Side-chain replacements in a minibinder against a DUF4347 domain-containing protein

The target was a DUF4347 domain-containing protein from Pseudomonadota. Its binding site comprised a largely hydrophobic stretch of β-sheet with flanking helices and loops, and the binder was an 82-residue miniprotein. All structures were computed, and effects on binding were inferred from those models rather than measured.

Target sequence: MGTRHIFFVDSRVADYQSLLNSMPADSEWFLLDAHRDGIDQMQATLANYSALDSIQILSHGSPATLYLGTTVLTNINLATYSSQLGSIGSSLTSSGDFLLYGCDVGQGEQGVQFITTLAQLRVYVVSCGTGGGFDVLSER

Starting binder sequence: SRYLALPLGRQRLSAAELGLSEAERRRLRRLSRMAQAVVLRWIWRERIQPGGPPGVVPVIKDIEYDADGRIEAVTYYLFRRQ

Predicted structure:
């Protein structure tokens, strides 16, 4: 398999087509079903991949919170998902990156704690822009 | 909270320091904020530290915009992968 990058896009993310046009040539992408557990869906898909350079998830966020299908990932429940997140991360090379994108996620002390706690699990949160959670629409 | 959990460094780069051309600034302006974040993280890896030090993961903390909605600056947090 020549695939080096996997993108998961929460199906509630509008206008993701422009993101697909920006992806590297050796990328594959998958829509996450909003009515199923997002971490389960990613784990199942990634069972067929290894030695990835990145796994990137485009989702809905709020301060210190990521919405991944029916999963609501927060500071309180991170430990519940640590084994599954580790399993997902095992599809990466040692220099590969597991990236979670969500707007407003880093906001406040709880947001910084959320980002830094996930970084300890080698899960790196990217807090896009200052705006509402699903601000992925082509605006302006 | 402990410093062990904080990002390794913080880096605010202007559009000029990122090497964004006028055409790129206009193209980026038309993208969603999430699409901008994906592209701007890739731009950091290509232009600021091409090939990058093997232990550093750049993420975006914030994007600043001018009055016309064009990207003025991006603040990156830098994490140690290990």

Initially, binder helix 2 lay across target L19, P24, L58, L99, Y101 and C128, while binder strand 2 ran beside target Y124 to S127. Binder R45 and R81 formed salt bridges with target D97. Each mutant was made from, and compared with, the best design so far, termed the parent.

The replacements M34→R + R41→L + R45→Y, all in helix 2, appeared to leave predicted affinity far lower. In the parent, M34 rested on target L58, Y101 and C128, R41 lay against target L99, and R45 paired with target D97. The mutant could not be placed reliably. Burying a charge at position 34 and removing a salt bridge were both plausible causes.

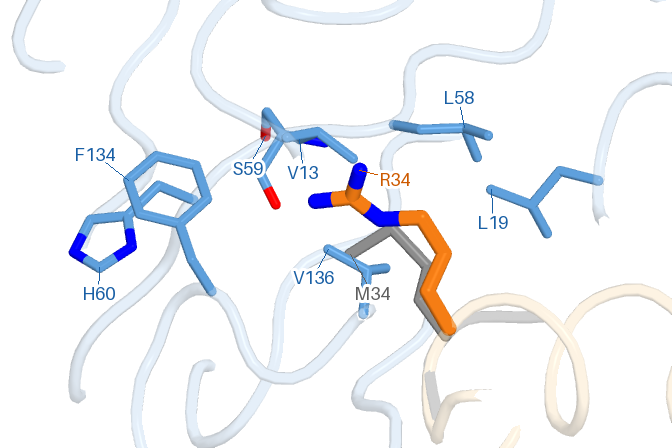
M34→R, overlaid on the parent's pose near target L19, L58 and F134, with the old side chain gray, the new one orange and target residues blue. The close-ups each come from a single predicted structure, whose polar contacts are dashed; the text goes by what most predictions agree on, which may be fewer bonds.

With R10→Q + A35→F + D62→R, binding was predicted to be stronger. In helix 2, A35 had reached only target L19, whereas F35 spread over target V13, D15, Y16, L19 and L58, probably filling hydrophobic space that a methyl group left empty. In strand 2, R62 met target G133 instead of grazing S127 and T130. Position 10, in strand 1, made no lasting contact either way. The binder shifted, and its I60 lost a backbone hydrogen bond to target S127. No single replacement could be credited, and all three passed into the new parent.

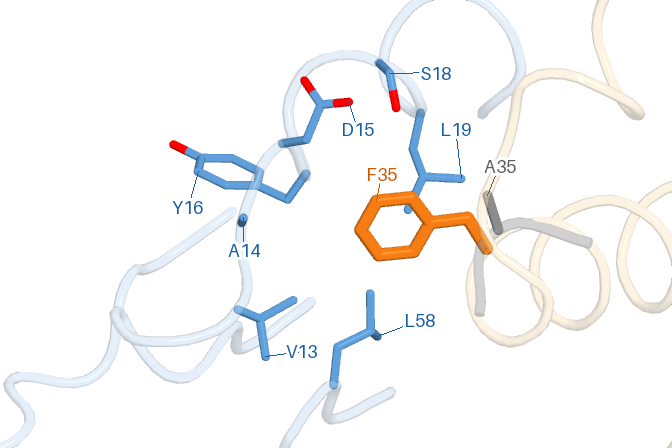
A35→F beside target V13, D15, Y16, L19 and L58.

For the R2→Y + M34→E + I63→V mutant, modelled binding was much weaker than the parent's, and no credible complex emerged. Loop residue R2 had been free of the target, while I63 in strand 2 had engaged target G132 and F134. M34 had sat against target L58, Y101 and G102, so this second charged replacement there suggested, without proving, a need for a nonpolar side chain.

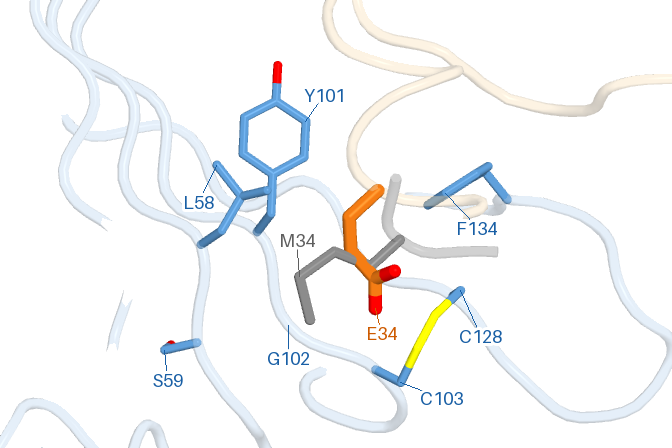
M34→E near target L58, Y101 and G102.

K61→I was expected to weaken the complex. The backbone of K61, in strand 2, had hydrogen-bonded to that of target F134, which isoleucine only brushed. Binder Y77 also left target V136. The branched side chain may have disturbed the backbone pairing.

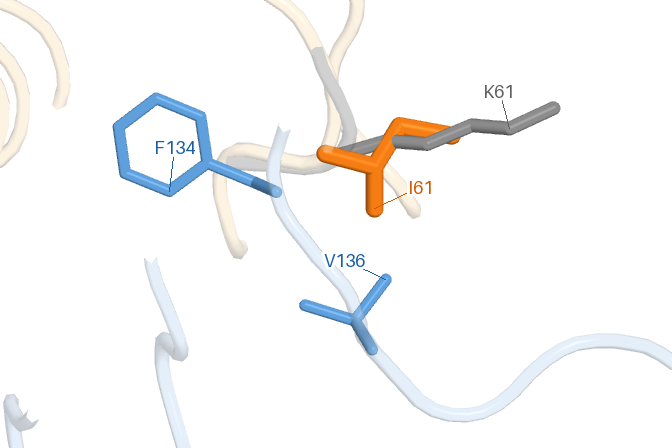
K61→I with target F134 and V136.

Y65→F, in strand 2, seemed to lower predicted affinity sharply. Y65 had only skimmed target G132, and F65 made no persistent contact. Binder V38 gained target F7, while Y77 lost target V136. These small changes did not explain why removing a hydroxyl group cost so much.

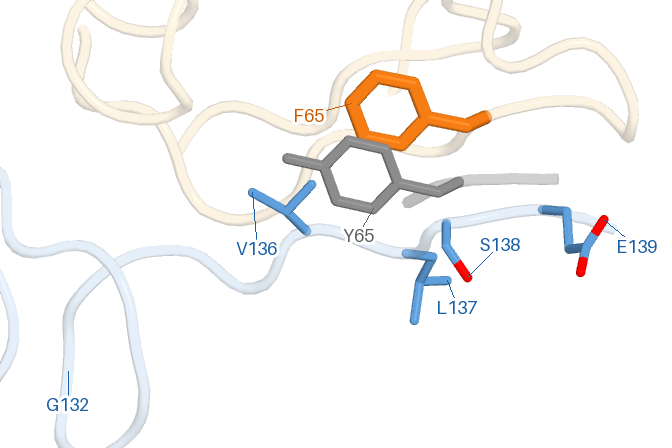
Y65→F near target G132 and V136 to E139.

For L31→I + K61→E + R62→F, the prediction was much weaker binding. In the loop before helix 2, I31 barely reached target S18, on which leucine had rested. The backbone bond at position 61 moved from target F134 to G129, and F62 lay on target G129, T130 and G131 instead of G133. The binder shifted, and its R33 gained a salt bridge with target D104, but its packing on target D97, Y124 and V136 diminished. The new strand register was apparently a poorer fit.

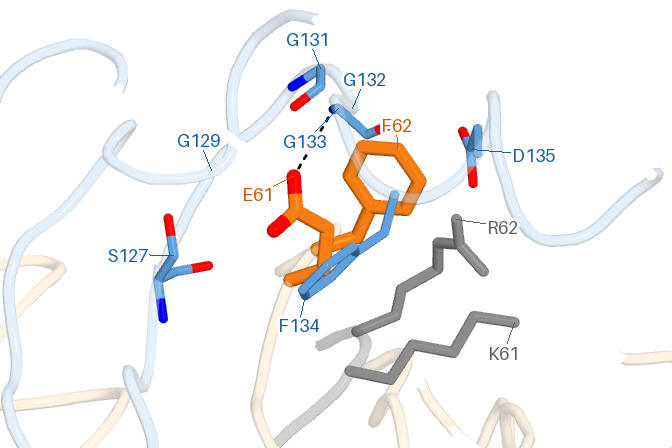
K61→E + R62→F along the target loop from G129 to D135.

The L6→A + R33→P + R62→D mutant was computed to bind less well than the parent. In helix 2, R33 had lain on target C128 and hydrogen-bonded to the backbone of target G129, whereas proline just grazed target G132 and F134. D62 loosened the contact with target G133, and loop residue A6 lost a marginal touch on target S138 and E139. Proline may also have strained the helix, although its effect was not isolated.

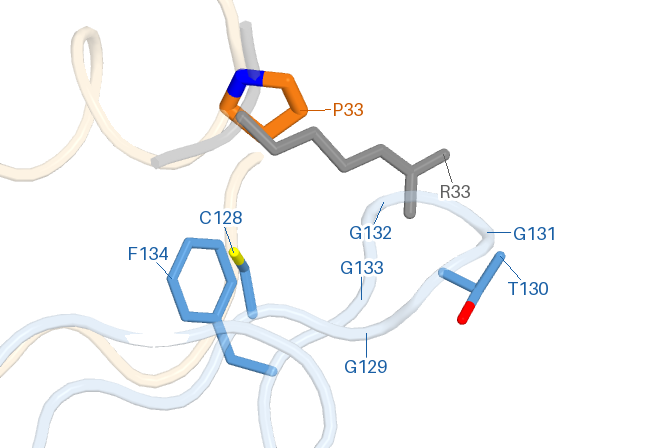
R33→P beside target C128, G129, G132 and F134.

V57→H was expected to destabilize the complex considerably. V57, in strand 2, had fitted against target D97 and Y124. Histidine hydrogen-bonded to D97 but left Y124, as did binder V59 and F79. The new polar bond apparently could not compensate for the hydrophobic packing lost around that tyrosine.

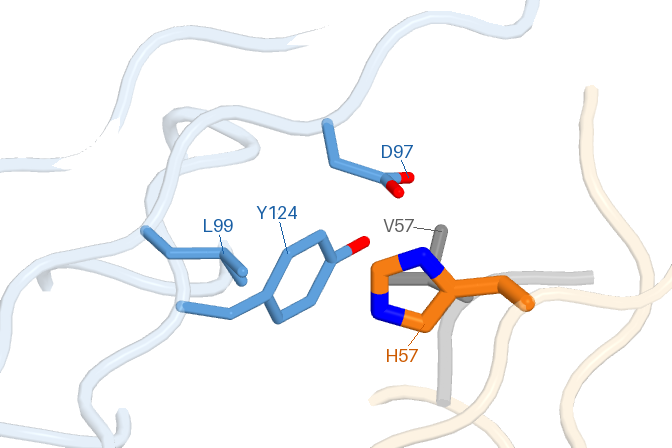
V57→H with target D97, L99 and Y124.

Y3→L + Y65→W + R81→E appeared to leave modelled affinity far lower, with no dependable binding mode. Loop residue Y3 and strand residue Y65 had been peripheral, but R81, in the C-terminal loop, had bonded to the backbone of target S95 and G96 and paired with target D97. Glutamate would probably repel that aspartate, although position 65 had already proved sensitive on its own.

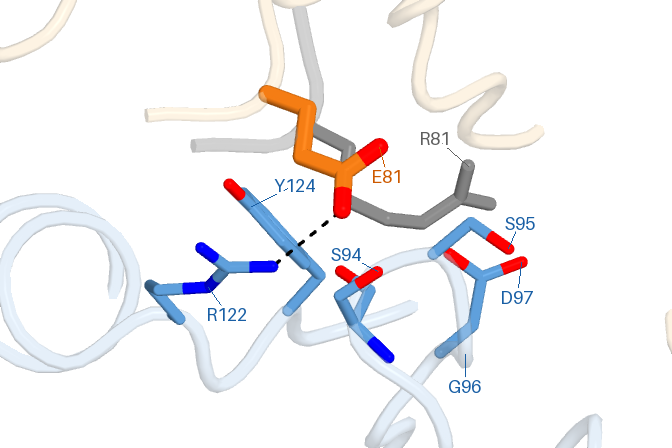
R81→E near target S95, G96 and D97.

With I63→M, predicted binding became weaker. Methionine still lay against target F134, but the backbone hydrogen bond to target G132 disappeared. Binder Q82 gained a backbone bond to target R122, and Y77 lost target V136. The more flexible side chain may have supported strand 2 less well.

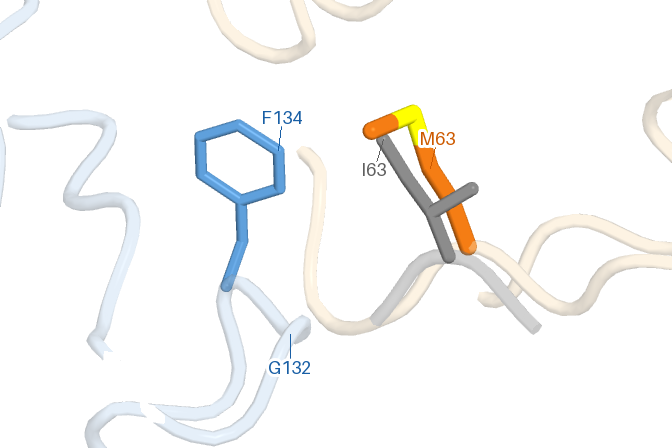
I63→M with target G132 and F134.

For the V38→I + F79→L + R81→I mutant, computed binding fell far below the parent's, and its position on the target was uncertain. In helix 2, V38 had nestled among target L19, M23, L58 and Y101, perhaps with little room to spare. F79, in strand 3, had rested on target Y124. Isoleucine at position 81 could supply neither arginine's salt bridge nor its side-chain hydrogen bonds. Any of these changes could have contributed.

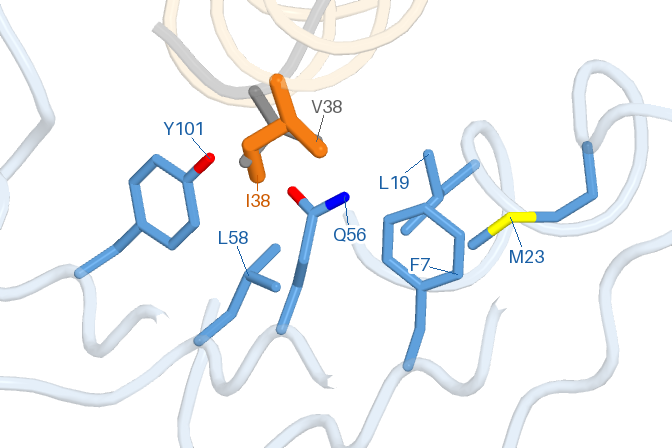
V38→I among target L19, M23, L58 and Y101.

R2→F + V39→E + K61→Y was expected to weaken the complex greatly. F2 brushed target V112, E39 in helix 2 hydrogen-bonded to target S22 where valine had packed, and Y61 kept the backbone bond to target F134. Binder V38 lost target M23, and V59 lost target Y124. Poorer hydrophobic packing may have mattered, but the contacts explained the size of the effect only partly.

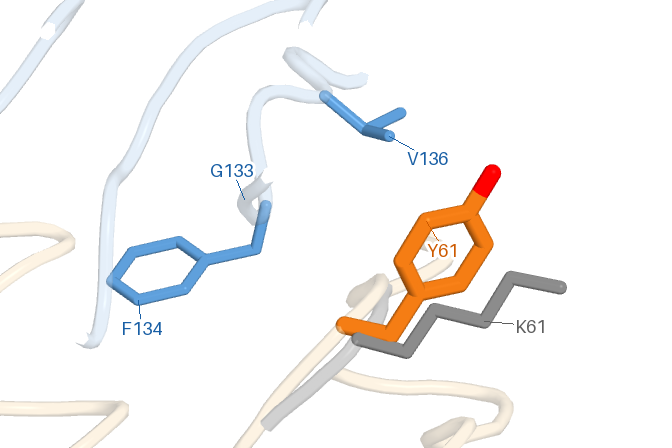
K61→Y beside target G133, F134 and V136.

L31→K seemed to reduce predicted affinity steeply. Lysine hydrogen-bonded to target S18 instead of packing against it. The binder moved, drawing F35 away from target V13, D15 and Y16 and toward S18. Leucine had probably helped to keep the aromatic ring seated.

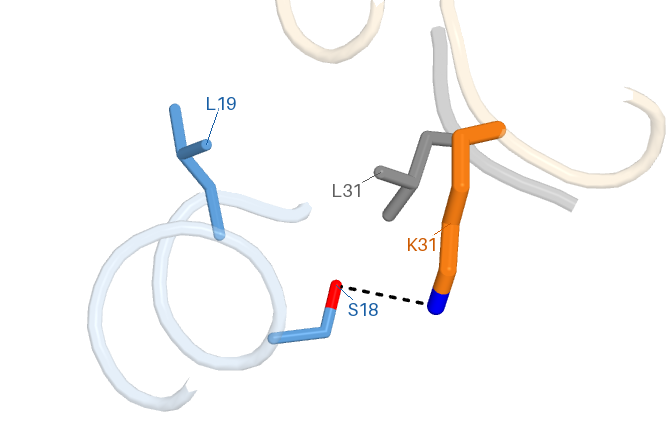
L31→K with target S18 and L19.

Y3→R + R27→N + R41→T was predicted to make binding weaker. Position 3 and helix 1 position 27 lost faint contacts with target T116 and S22, respectively. R41 had stretched over target L99 to form a salt bridge with D97, whereas the short threonine only skimmed target L99 and Y101. Binder M34 also left target L58. The loss of arginine's reach and charge was the likeliest cause.

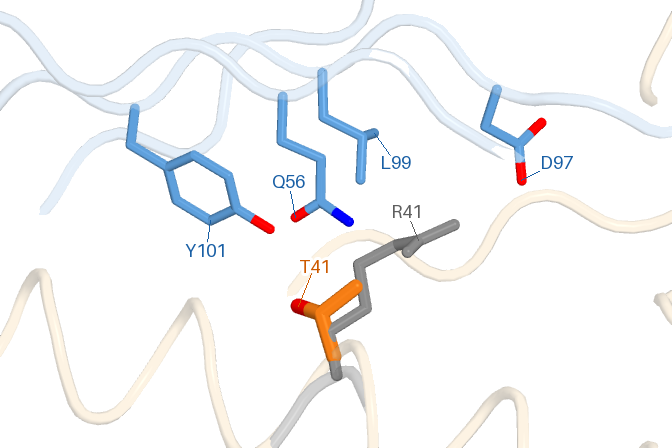
R41→T near target D97, L99 and Y101.

The F35→L + W42→L + K61→W mutant bound, by prediction, much more weakly than the parent. Of the target residues around F35, leucine retained only Y16 and L19. W42, in helix 2, had covered target H5, M23 and P24, but L42 reached only M23. W61 lay on target S138 without the backbone bond to F134. The smaller helix residues probably left their hydrophobic patches underfilled.

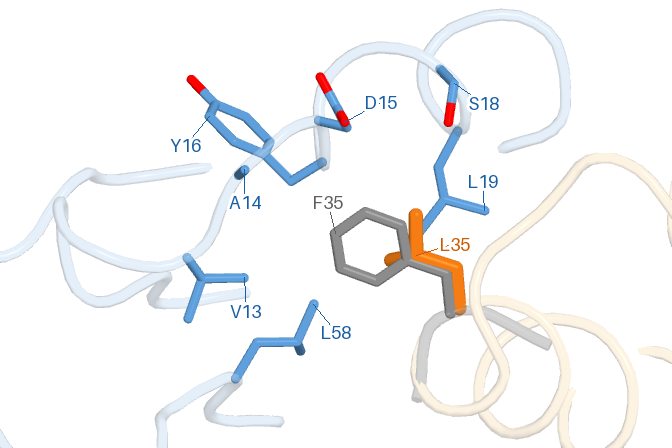
F35→L beside target V13, Y16, L19 and L58.

R33→E was expected to strengthen the complex. Glutamate gave up the hydrogen bond to target G129 but stayed on target C128 and added F134. Binder M34 regained target C128, and K61 now engaged target D135 through a backbone hydrogen bond and a salt bridge, although Y77 lost target V136. Glutamate formed no salt bridge with the target itself, so the benefit probably came from a better fit of the adjoining target loop. This mutant became the parent.

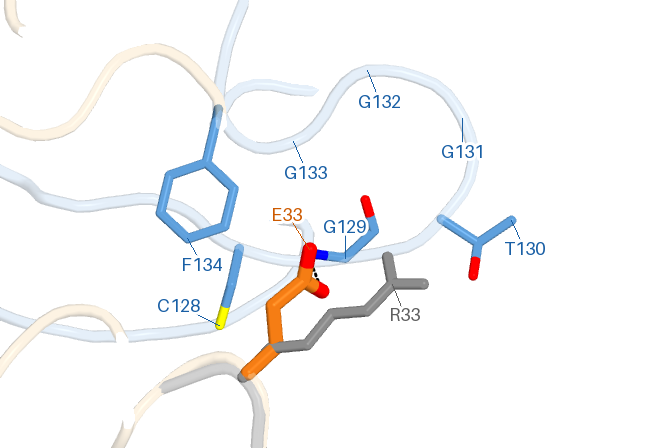
R33→E with target C128, G129 and F134.

K61→V appeared to leave predicted affinity lower. Valine lay against target F134, L137 and S138, but both the backbone bond and the salt bridge to target D135 were lost. Binder V59 moved from target Y124 to V126. As with isoleucine, a branched hydrophobic residue seemed a poor substitute where lysine had supported backbone pairing.

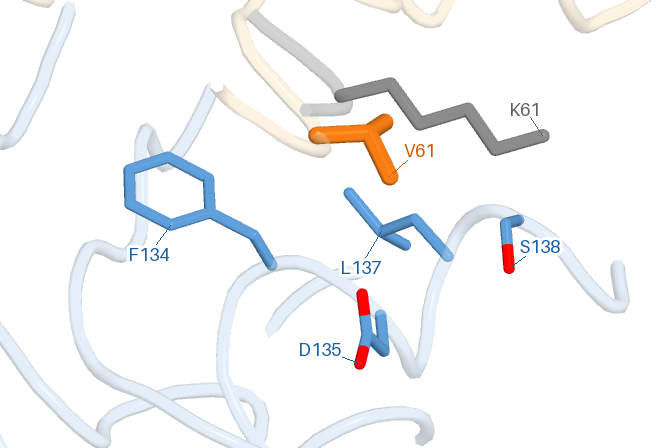
K61→V near target F134, D135, L137 and S138.

The best design overall carried R10→Q + R33→E + A35→F + D62→R. It was predicted to bind far better than the starting design, with a confidently modelled interface.

Final binder sequence: SRYLALPLGQQRLSAAELGLSEAERRRLRRLSEMFQAVVLRWIWRERIQPGGPPGVVPVIKRIEYDADGRIEAVTYYLFRRQ

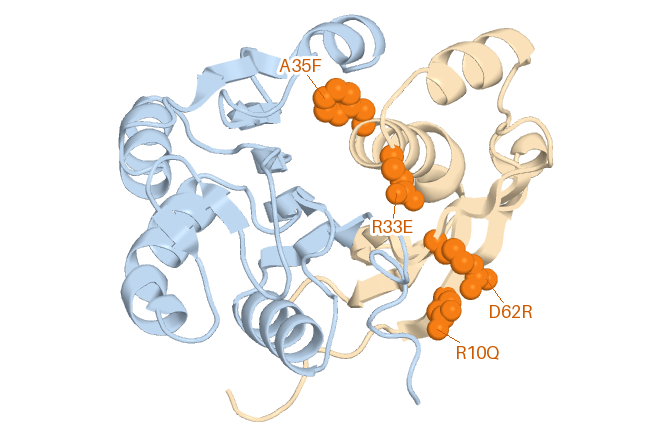
The final complex, with the target pale blue, the binder pale orange and side chains differing from the start as orange spheres.

The predictions favored a hydrophobic face on binder helix 2: M34 and a compact V38 over target L58 and Y101, F35 against target V13, Y16 and L19, and W42 over target H5, M23 and P24. Beside it, they favored leucine at binder position 31 and glutamate at 33. Binder R41, R45 and R81 supplied positive charge around target D97, and binder V57, V59 and F79 gave nonpolar cover to target Y124. In strand 2, K61 and R62 paired with target D135, while I60 and I63 packed on target F134. Binder Y65 was best retained, for unclear reasons.

The models disfavored polar replacements at binder positions 31 and 57, even when these added a hydrogen bond, and branched hydrophobic residues at 61. On evidence from combined replacements only, they also argued against charge at position 34, proline at 33, smaller side chains at 35 and 42, and removal of the arginines around target D97.